Engineer: How does a nanobody grip a site that mixes aromatic and aliphatic side chains with charges of both signs? The target is the small ribosomal subunit protein uS11 from Deinococcus radiodurans.

Target: MAKPTKGKAPRRSRRNISAGRAYVHASYNNTIVTITDLDGNSVAWSSGGTIGYKGSKKGTPYAAQLAAADAVKKAQTSFGMAAVDVIVRGSGSGREQAIRAIQASGIEVRSIMDDSPVPHNGCRPKKKFRA

Starting nanobody: EVQLVESGGGLVQPGGSLRLSCAASGFTFSDEFMYWVRQAPGKGLEWVSEIDPDGSYTKYPQSVRGRFTISRDNAKNTLYLQMNSLRPEDTAVYYCAKPNSGPFYGSSLEDLLVRGQGTLVTVSS

Structure prediction before any mutation:
Amino acid sequence: MAKPTKGKAPRRSRRNISAGRAYVHASYNNTIVTITDLDGNSVAWSSGGTIGYKGSKKGTPYAAQLAAADAVKKAQTSFGMAAVDVIVRGSGSGREQAIRAIQASGIEVRSIMDDSPVPHNGCRPKKKFRA
Amino acid sequence: EVQLVESGGGLVQPGGSLRLSCAASGFTFSDEFMYWVRQAPGKGLEWVSEIDPDGSYTKYPQSVRGRFTISRDNAKNTLYLQMNSLRPEDTAVYYCAKPNSGPFYGSSLEDLLVRGQGTLVTVSS
Repeated sequence: MAKPTKGKAPRRSRRNISAGRAYVHASYNNTIVTITDLDGNSVAWSSGGTIGYKGSKKGTPYAAQLAAADAVKKAQTSFGMAAVDVIVRGSGSGREQAIRAIQASGIEVRSIMDDSPVPHNGCRPKKKFRA
Repeated sequence: EVQLVESGGGLVQPGGSLRLSCAASGFTFSDEFMYWVRQAPGKGLEWVSEIDPDGSYTKYPQSVRGRFTISRDNAKNTLYLQMNSLRPEDTAVYYCAKPNSGPFYGSSLEDLLVRGQGTLVTVSS
């Protein structure tokens, strides 16, 4: 039976992303945490819904904490990620708990930046982005 | 470039089973988390399952846990969903999906995922 031999090697052969970005999007109804490489390609994500919450409970601080922890864990285990730049968007109640969960996960947080859109006053960005 | 082609849908009676397949191309399938999502008539997109790149980690909402099984064959670039004990509320178009590679400006499943054209599953007597 070759089961122990199969467990040693395969998933490291093409995935080694030591640094990336953690995007926290906190809305009133949901918090989504997305992990990307430094080029912005998504590699893993979690949300209040994927953690098991429904409706508005997906935006609660506790759901956000679990979603952030899960997303970082997937990045660490599947891609060897050791460091992230955190980018935060939105004003939902889970915002701060998601950031705290990322910091508590053992991954190095190199920076935290608020990338929220312009204030809502009847004008919205022209969807132009400088990326 | 990215192509995800779902198949295996059809009409089935309550309690029945179906196995969906998704052929993937245009990206390195074995490096990606993969997903099934579904859309019932007149409803929004609903997450159904998640599988990690090597197939060792899977996740399901309570609505399908114990009835649906996601799997993958990385040698064939194919994703599967085994659906057992089907119920009328499982009626939906089922989509295979991968993470979106672009900048993130939204918070919906539509923004986070790239999906195929879907395959219709109808559960009805």

Analyst: All structures and outcomes here are in silico predictions, with nothing measured. Numbering runs sequentially along each chain and follows no antibody scheme. The target offers strands carrying H25, I32 and W45, helices carrying D70, K74, S78 and F79, and a basic loop around R15. Each candidate is compared with the template, the best design so far.

Engineer: What does S101->Q do in the binder's CDR3? The serine only grazes target G40, N41 and S42.

Analyst: It ranks about the same, so the template stays. The glutamine rests against target N41, but that contact seems to add little.

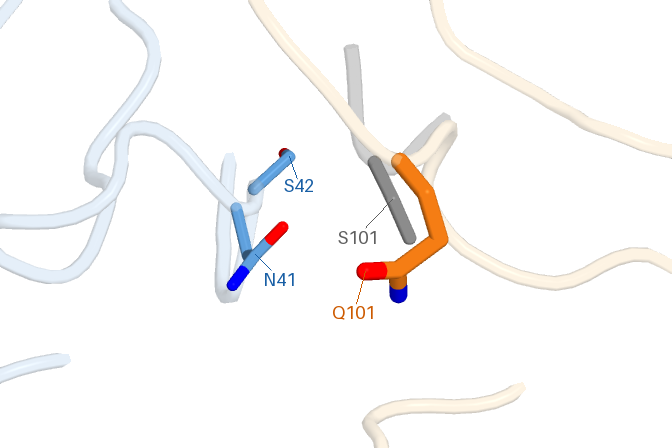
S101->Q beside target N41 and S42, with the old side chain gray, the new one orange and target residues blue. Dashes in these pictures mark polar contacts in a single prediction; the text goes by what most predictions agree on, which may be fewer bonds.

Engineer: And E50->W with Y57->V in CDR2? E50 forms a salt bridge with target K74, while Y57 brushes target D70 and K74.

Analyst: Predicted affinity is far lower, and the binder cannot be placed reliably. Trading a salt bridge for a bulky indole is a plausible cause, though the valine may share the blame.

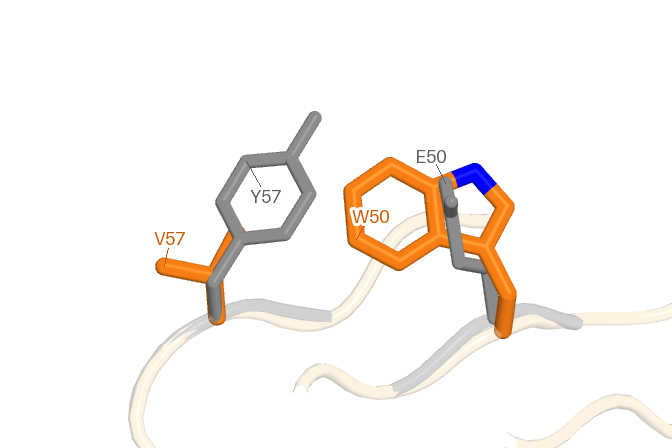
E50->W and Y57->V, with the old binder laid onto the new pose and no target residue near enough to draw.

Engineer: In CDR3, Y105 lies against target R89, and L109 against target W45. What about Y105->S with L109->F?

Analyst: The pair underperforms in silico. F109 still meets W45, but S105 hardly reaches R89. Losing the ring's broad contact with the arginine may be the cost, but neither edit is isolated.

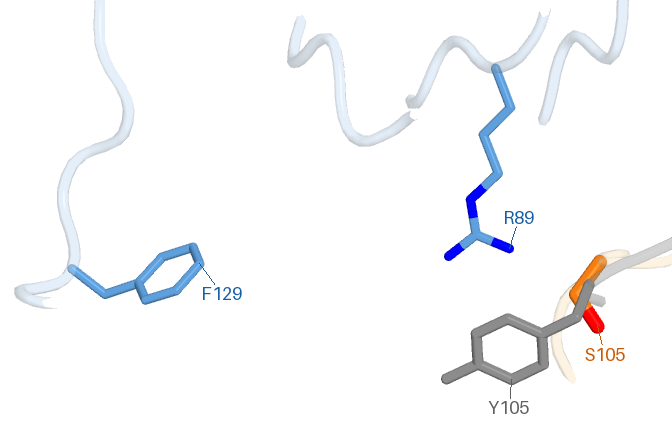
Y105->S with target R89 and F129.

Engineer: F33 in CDR1 sits among target A44, K74, S78 and F79. How does F33->Q fare?

Analyst: It ranks far worse, with no dependable binding geometry. The phenyl ring probably fills a largely nonpolar patch between strand and helix, which a flexible, polar amide would cover poorly.

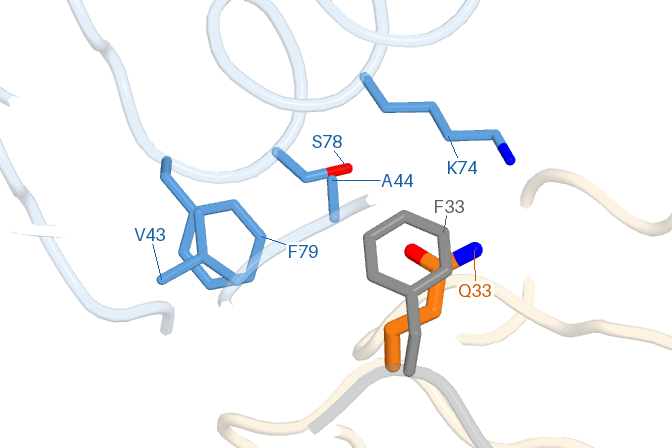
F33->Q among target V43, A44, K74, S78 and F79.

Engineer: Back at CDR3's S101, with its faint contacts to target G40 through S42, what does S101->G do?

Analyst: It is predicted to be tolerated, without displacing the template. The glycine just skims target N41. Since glutamine and glycine both rank like serine, this side chain appears to matter little.

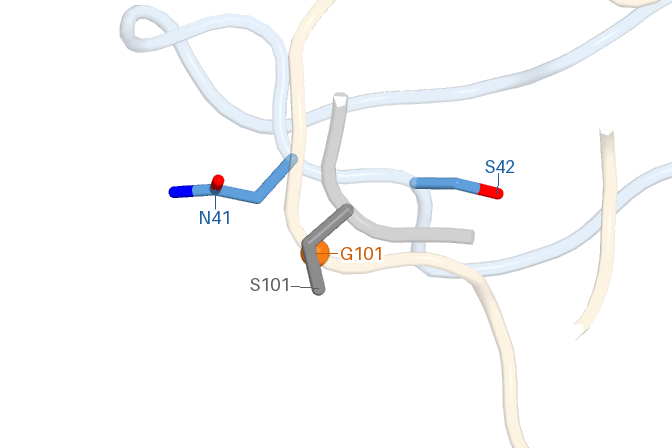
S101->G beside target N41 and S42.

Engineer: S107 in CDR3 touches target H25. What happens with S107->L?

Analyst: Predicted affinity is essentially unchanged, and serine stays. The leucine keeps H25 and also reaches target R89, while contacts elsewhere come and go. Extra contact need not bring a net gain.

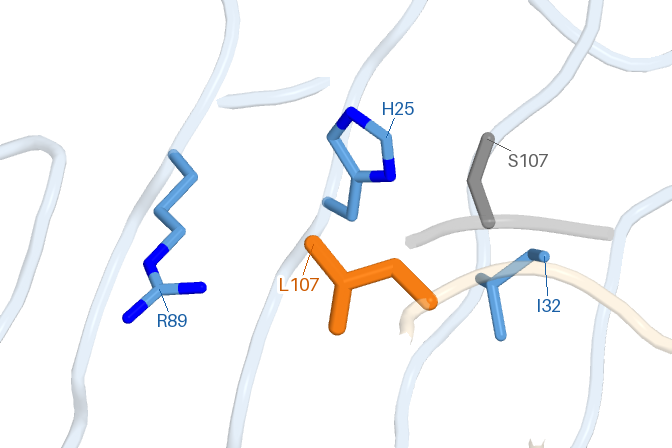
S107->L with target H25, I32 and R89.

Engineer: What about Y105->D alone, replacing the CDR3 ring that lies on target R89?

Analyst: That candidate ranks slightly worse. The aspartate forms a salt bridge with target K128 instead, which may partly offset losing the ring. Together with the earlier serine candidate, this suggests a modest preference for tyrosine.

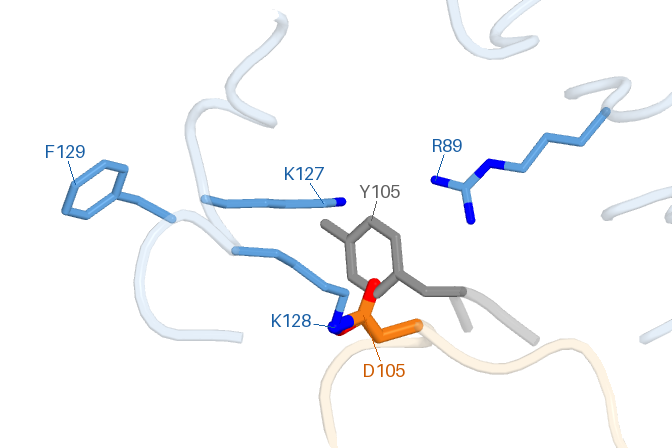
Y105->D with target R89, K127, K128 and F129.

Engineer: Also in CDR3, N100 grazes target S42, and L112 rests on target I32 and W45. How do N100->T and L112->T do together?

Analyst: They are predicted to be damaging, and the pose becomes uncertain. A smaller, more polar residue at 112 probably suits that hydrophobic surface less, although an effect from position 100 cannot be excluded.

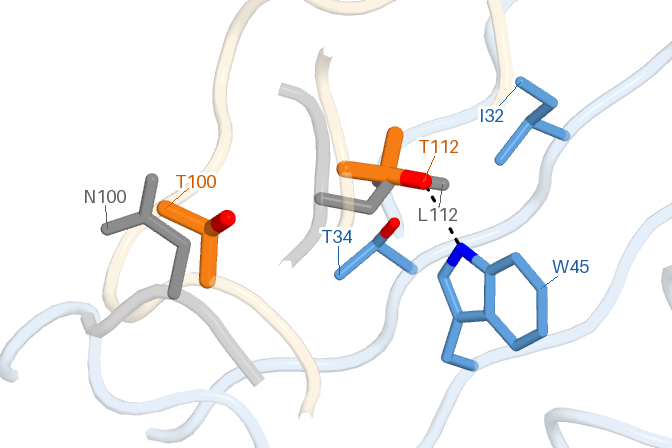
L112->T and N100->T with target I32, T34 and W45.

Engineer: Take E32->D with F33->Q in CDR1. E32 lightly touches target S42, and F33 contacts target A44, K74, S78 and F79.

Analyst: This underperforms by a wide margin in silico, leaving no trustworthy pose. F33->Q alone does similar harm, so it probably accounts for the drop, and shortening the neighboring acid offers no rescue.

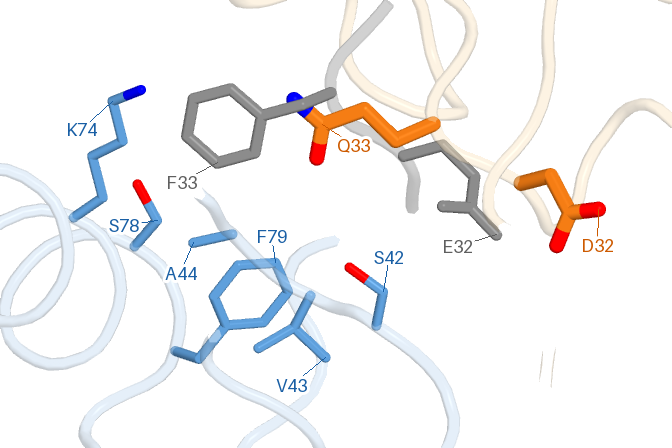
F33->Q and E32->D with target S42, V43, A44, K74, S78 and F79.

Engineer: K59 in CDR2 lies against target T50, hydrogen bonds to its backbone and forms a salt bridge with target D70. What of K59->L?

Analyst: Predicted affinity is much lower, and no reliable placement emerges. Leucine keeps some hydrocarbon but can make neither polar interaction, so the lysine's charged tip is likely what matters.

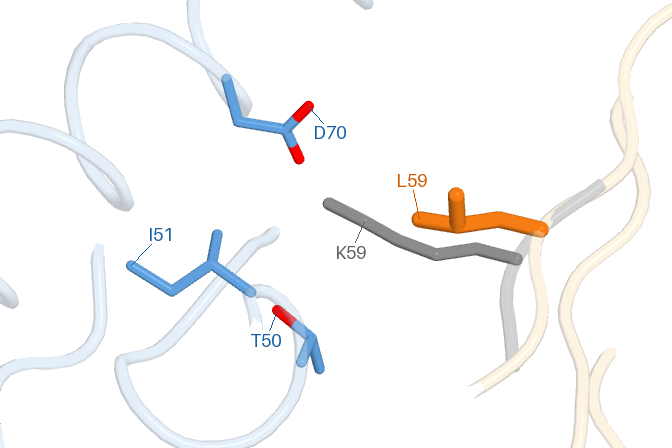
K59->L with target T50, I51 and D70.

Engineer: And D54->E in CDR2 with S107->N in CDR3? D54 brushes target R11, and S107 touches target H25.

Analyst: The candidate ranks level with the template, which is still the starting design. E54 meets R11 and forms a salt bridge with target R14, while N107 keeps H25. That basic loop may be too mobile for a new ion pair to count for much.

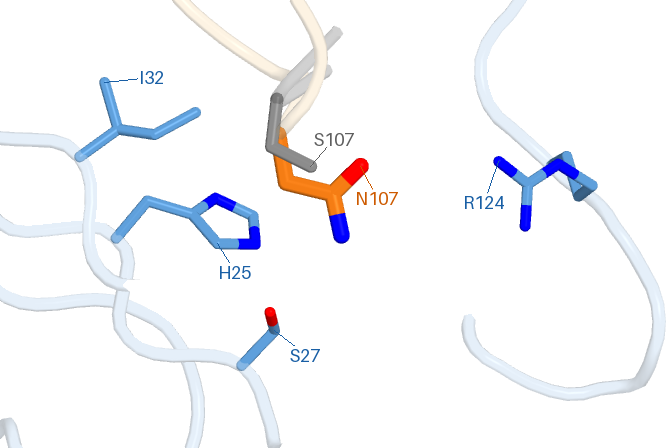
S107->N with target H25, S27, I32 and R124.

Engineer: D31 in CDR1 leans on target R15, and P103 in CDR3 has no consistent target contact. What do D31->H and P103->S give?

Analyst: The pair outperforms in silico and becomes the template. H31 still leans on R15, and S103 finds no steady partner. Elsewhere, binder Y57, F104 and Y105 gain contacts with target K74, Y23 and H25 respectively, while binder Y35 loses its hydrogen bond to target W45. Removing the proline might let CDR3 settle differently, but neither edit can be credited alone.

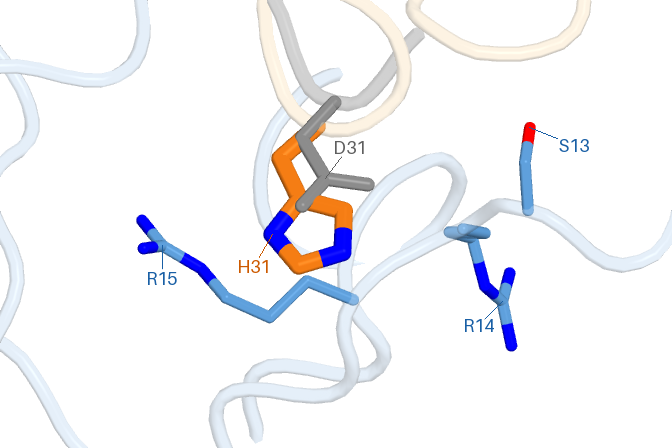
D31->H with target S13, R14 and R15.

Engineer: D52 in CDR2 only just reaches target S78. How about D52->N?

Analyst: It is predicted to be advantageous and is carried forward. N52 hydrogen bonds to S78. The amide is about the size of the carboxylate, but it can donate as well as accept hydrogen bonds and probably costs less to remove from water.

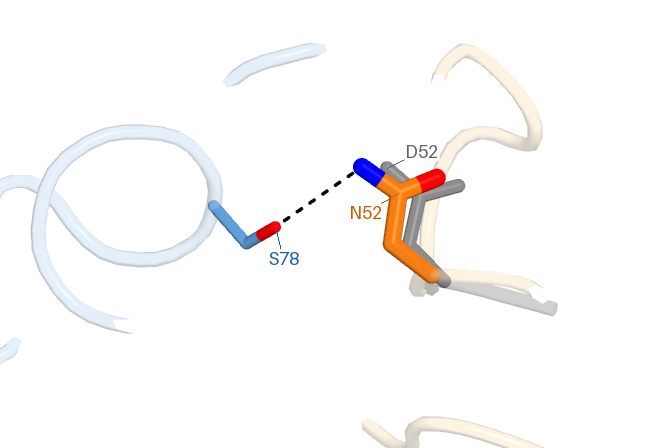
D52->N beside target S78.

Engineer: Y35 in CDR1 rests against target W45. What does Y35->D do?

Analyst: Predicted affinity stays about level, so the template keeps tyrosine. The aspartate scarcely touches W45, but the binder's framework W47 now contacts that residue and may compensate.

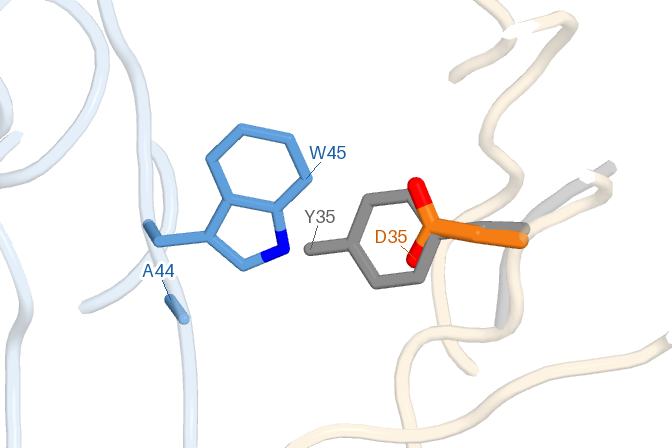
Y35->D with target A44 and W45.

Engineer: And S30->D in CDR1, where the serine grazes target R14?

Analyst: It ranks about the same and is not kept. D30 makes no lasting target contact, so adding an acid near this basic loop does not guarantee a salt bridge.

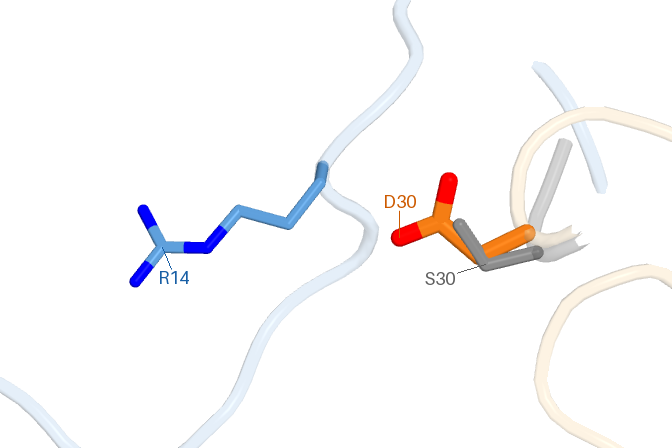
S30->D with target R14.

Engineer: In CDR3, P99 touches target S42, and L112 lies on target I32 and W45. What about P99->L with L112->F?

Analyst: Predicted affinity is higher, and both edits enter the template. L99 spans target S42, V43, A44 and W45, while F112 keeps I32 and W45. Binder F33 gives up its contact with A44, and binder L113 its contact with W45. The larger hydrophobic side chains plausibly cover this surface more fully, though their contributions cannot be separated.

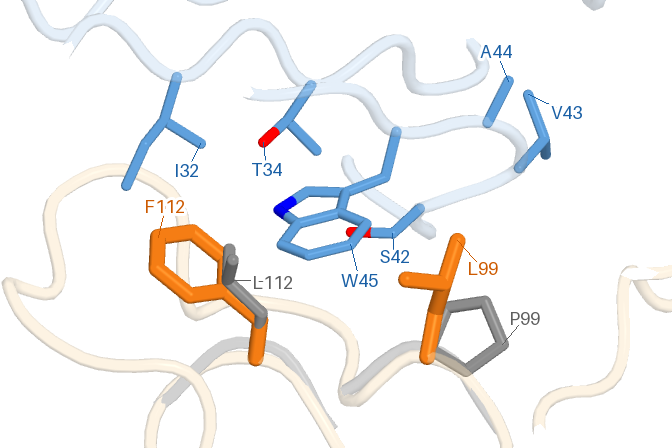
P99->L and L112->F with target I32, T34, S42, V43, A44 and W45.

Engineer: How does Y35->V in CDR1 fare with N100->Q in CDR3? Y35 contacts target W45, and N100 skims target S42.

Analyst: The candidate ranks worse and is dropped. The pose shifts, V35 hardly reaches W45, and Q100 still only skims S42. Binder L99 also loses target V43 and A44. Since aspartate at 35 is tolerated in an earlier template, losing the ring is not a sufficient explanation. The branched valine, the glutamine or the changed surroundings could each contribute.

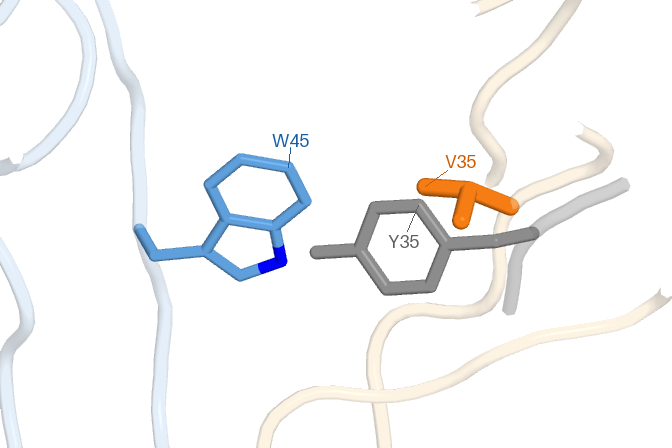
Y35->V beside target W45.

Engineer: Which design comes out best overall?

Analyst: The one carrying D31->H, D52->N, P99->L, P103->S and L112->F. It ranks far better than the start, and its interface is predicted with confidence.

Final nanobody: EVQLVESGGGLVQPGGSLRLSCAASGFTFSHEFMYWVRQAPGKGLEWVSEINPDGSYTKYPQSVRGRFTISRDNAKNTLYLQMNSLRPEDTAVYYCAKLNSGSFYGSSLEDFLVRGQGTLVTVSS

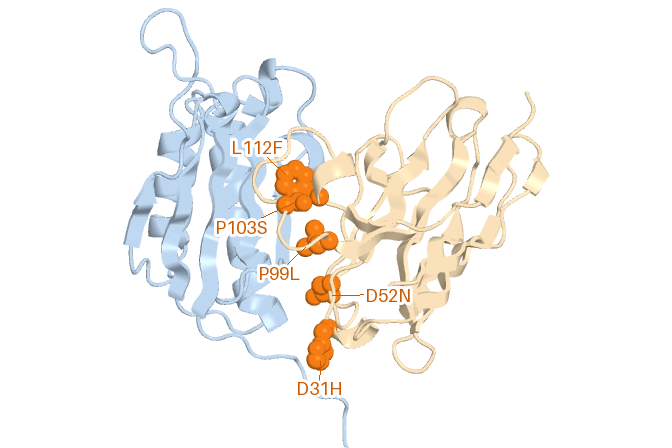
The whole final complex, with the target pale blue, the binder pale orange and side chains that differ from the start as orange spheres.

Engineer: So what does this target want from a binder?

Analyst: On the target's helices, the predictions favor a nonpolar ring with matched polar partners around it. Binder F33 lies against target K74, S78 and F79, binder K59 pairs with target D70, and a neutral amide at binder position 52 hydrogen bonds to target S78. Single edits support each of those choices. Binder E50 and Y57 also engage target K74, though their evidence comes from a joint edit.

On the strands, the predictions favor generous hydrophobic cover of target W45 and its neighbors by binder L99, L109 and F112. Binder F104 and Y105 add rings against target Y23, with Y105 also reaching target H25, R89 and D115. Binder positions 30, 54, 101 and 107 accept the substitutions tried without predicted gain.

The predictions argue most strongly against glutamine at binder position 33, removing the charge at 59, and replacing E50 and Y57 together with nonpolar residues. More tentatively, they disfavor small polar side chains at 105 and 112.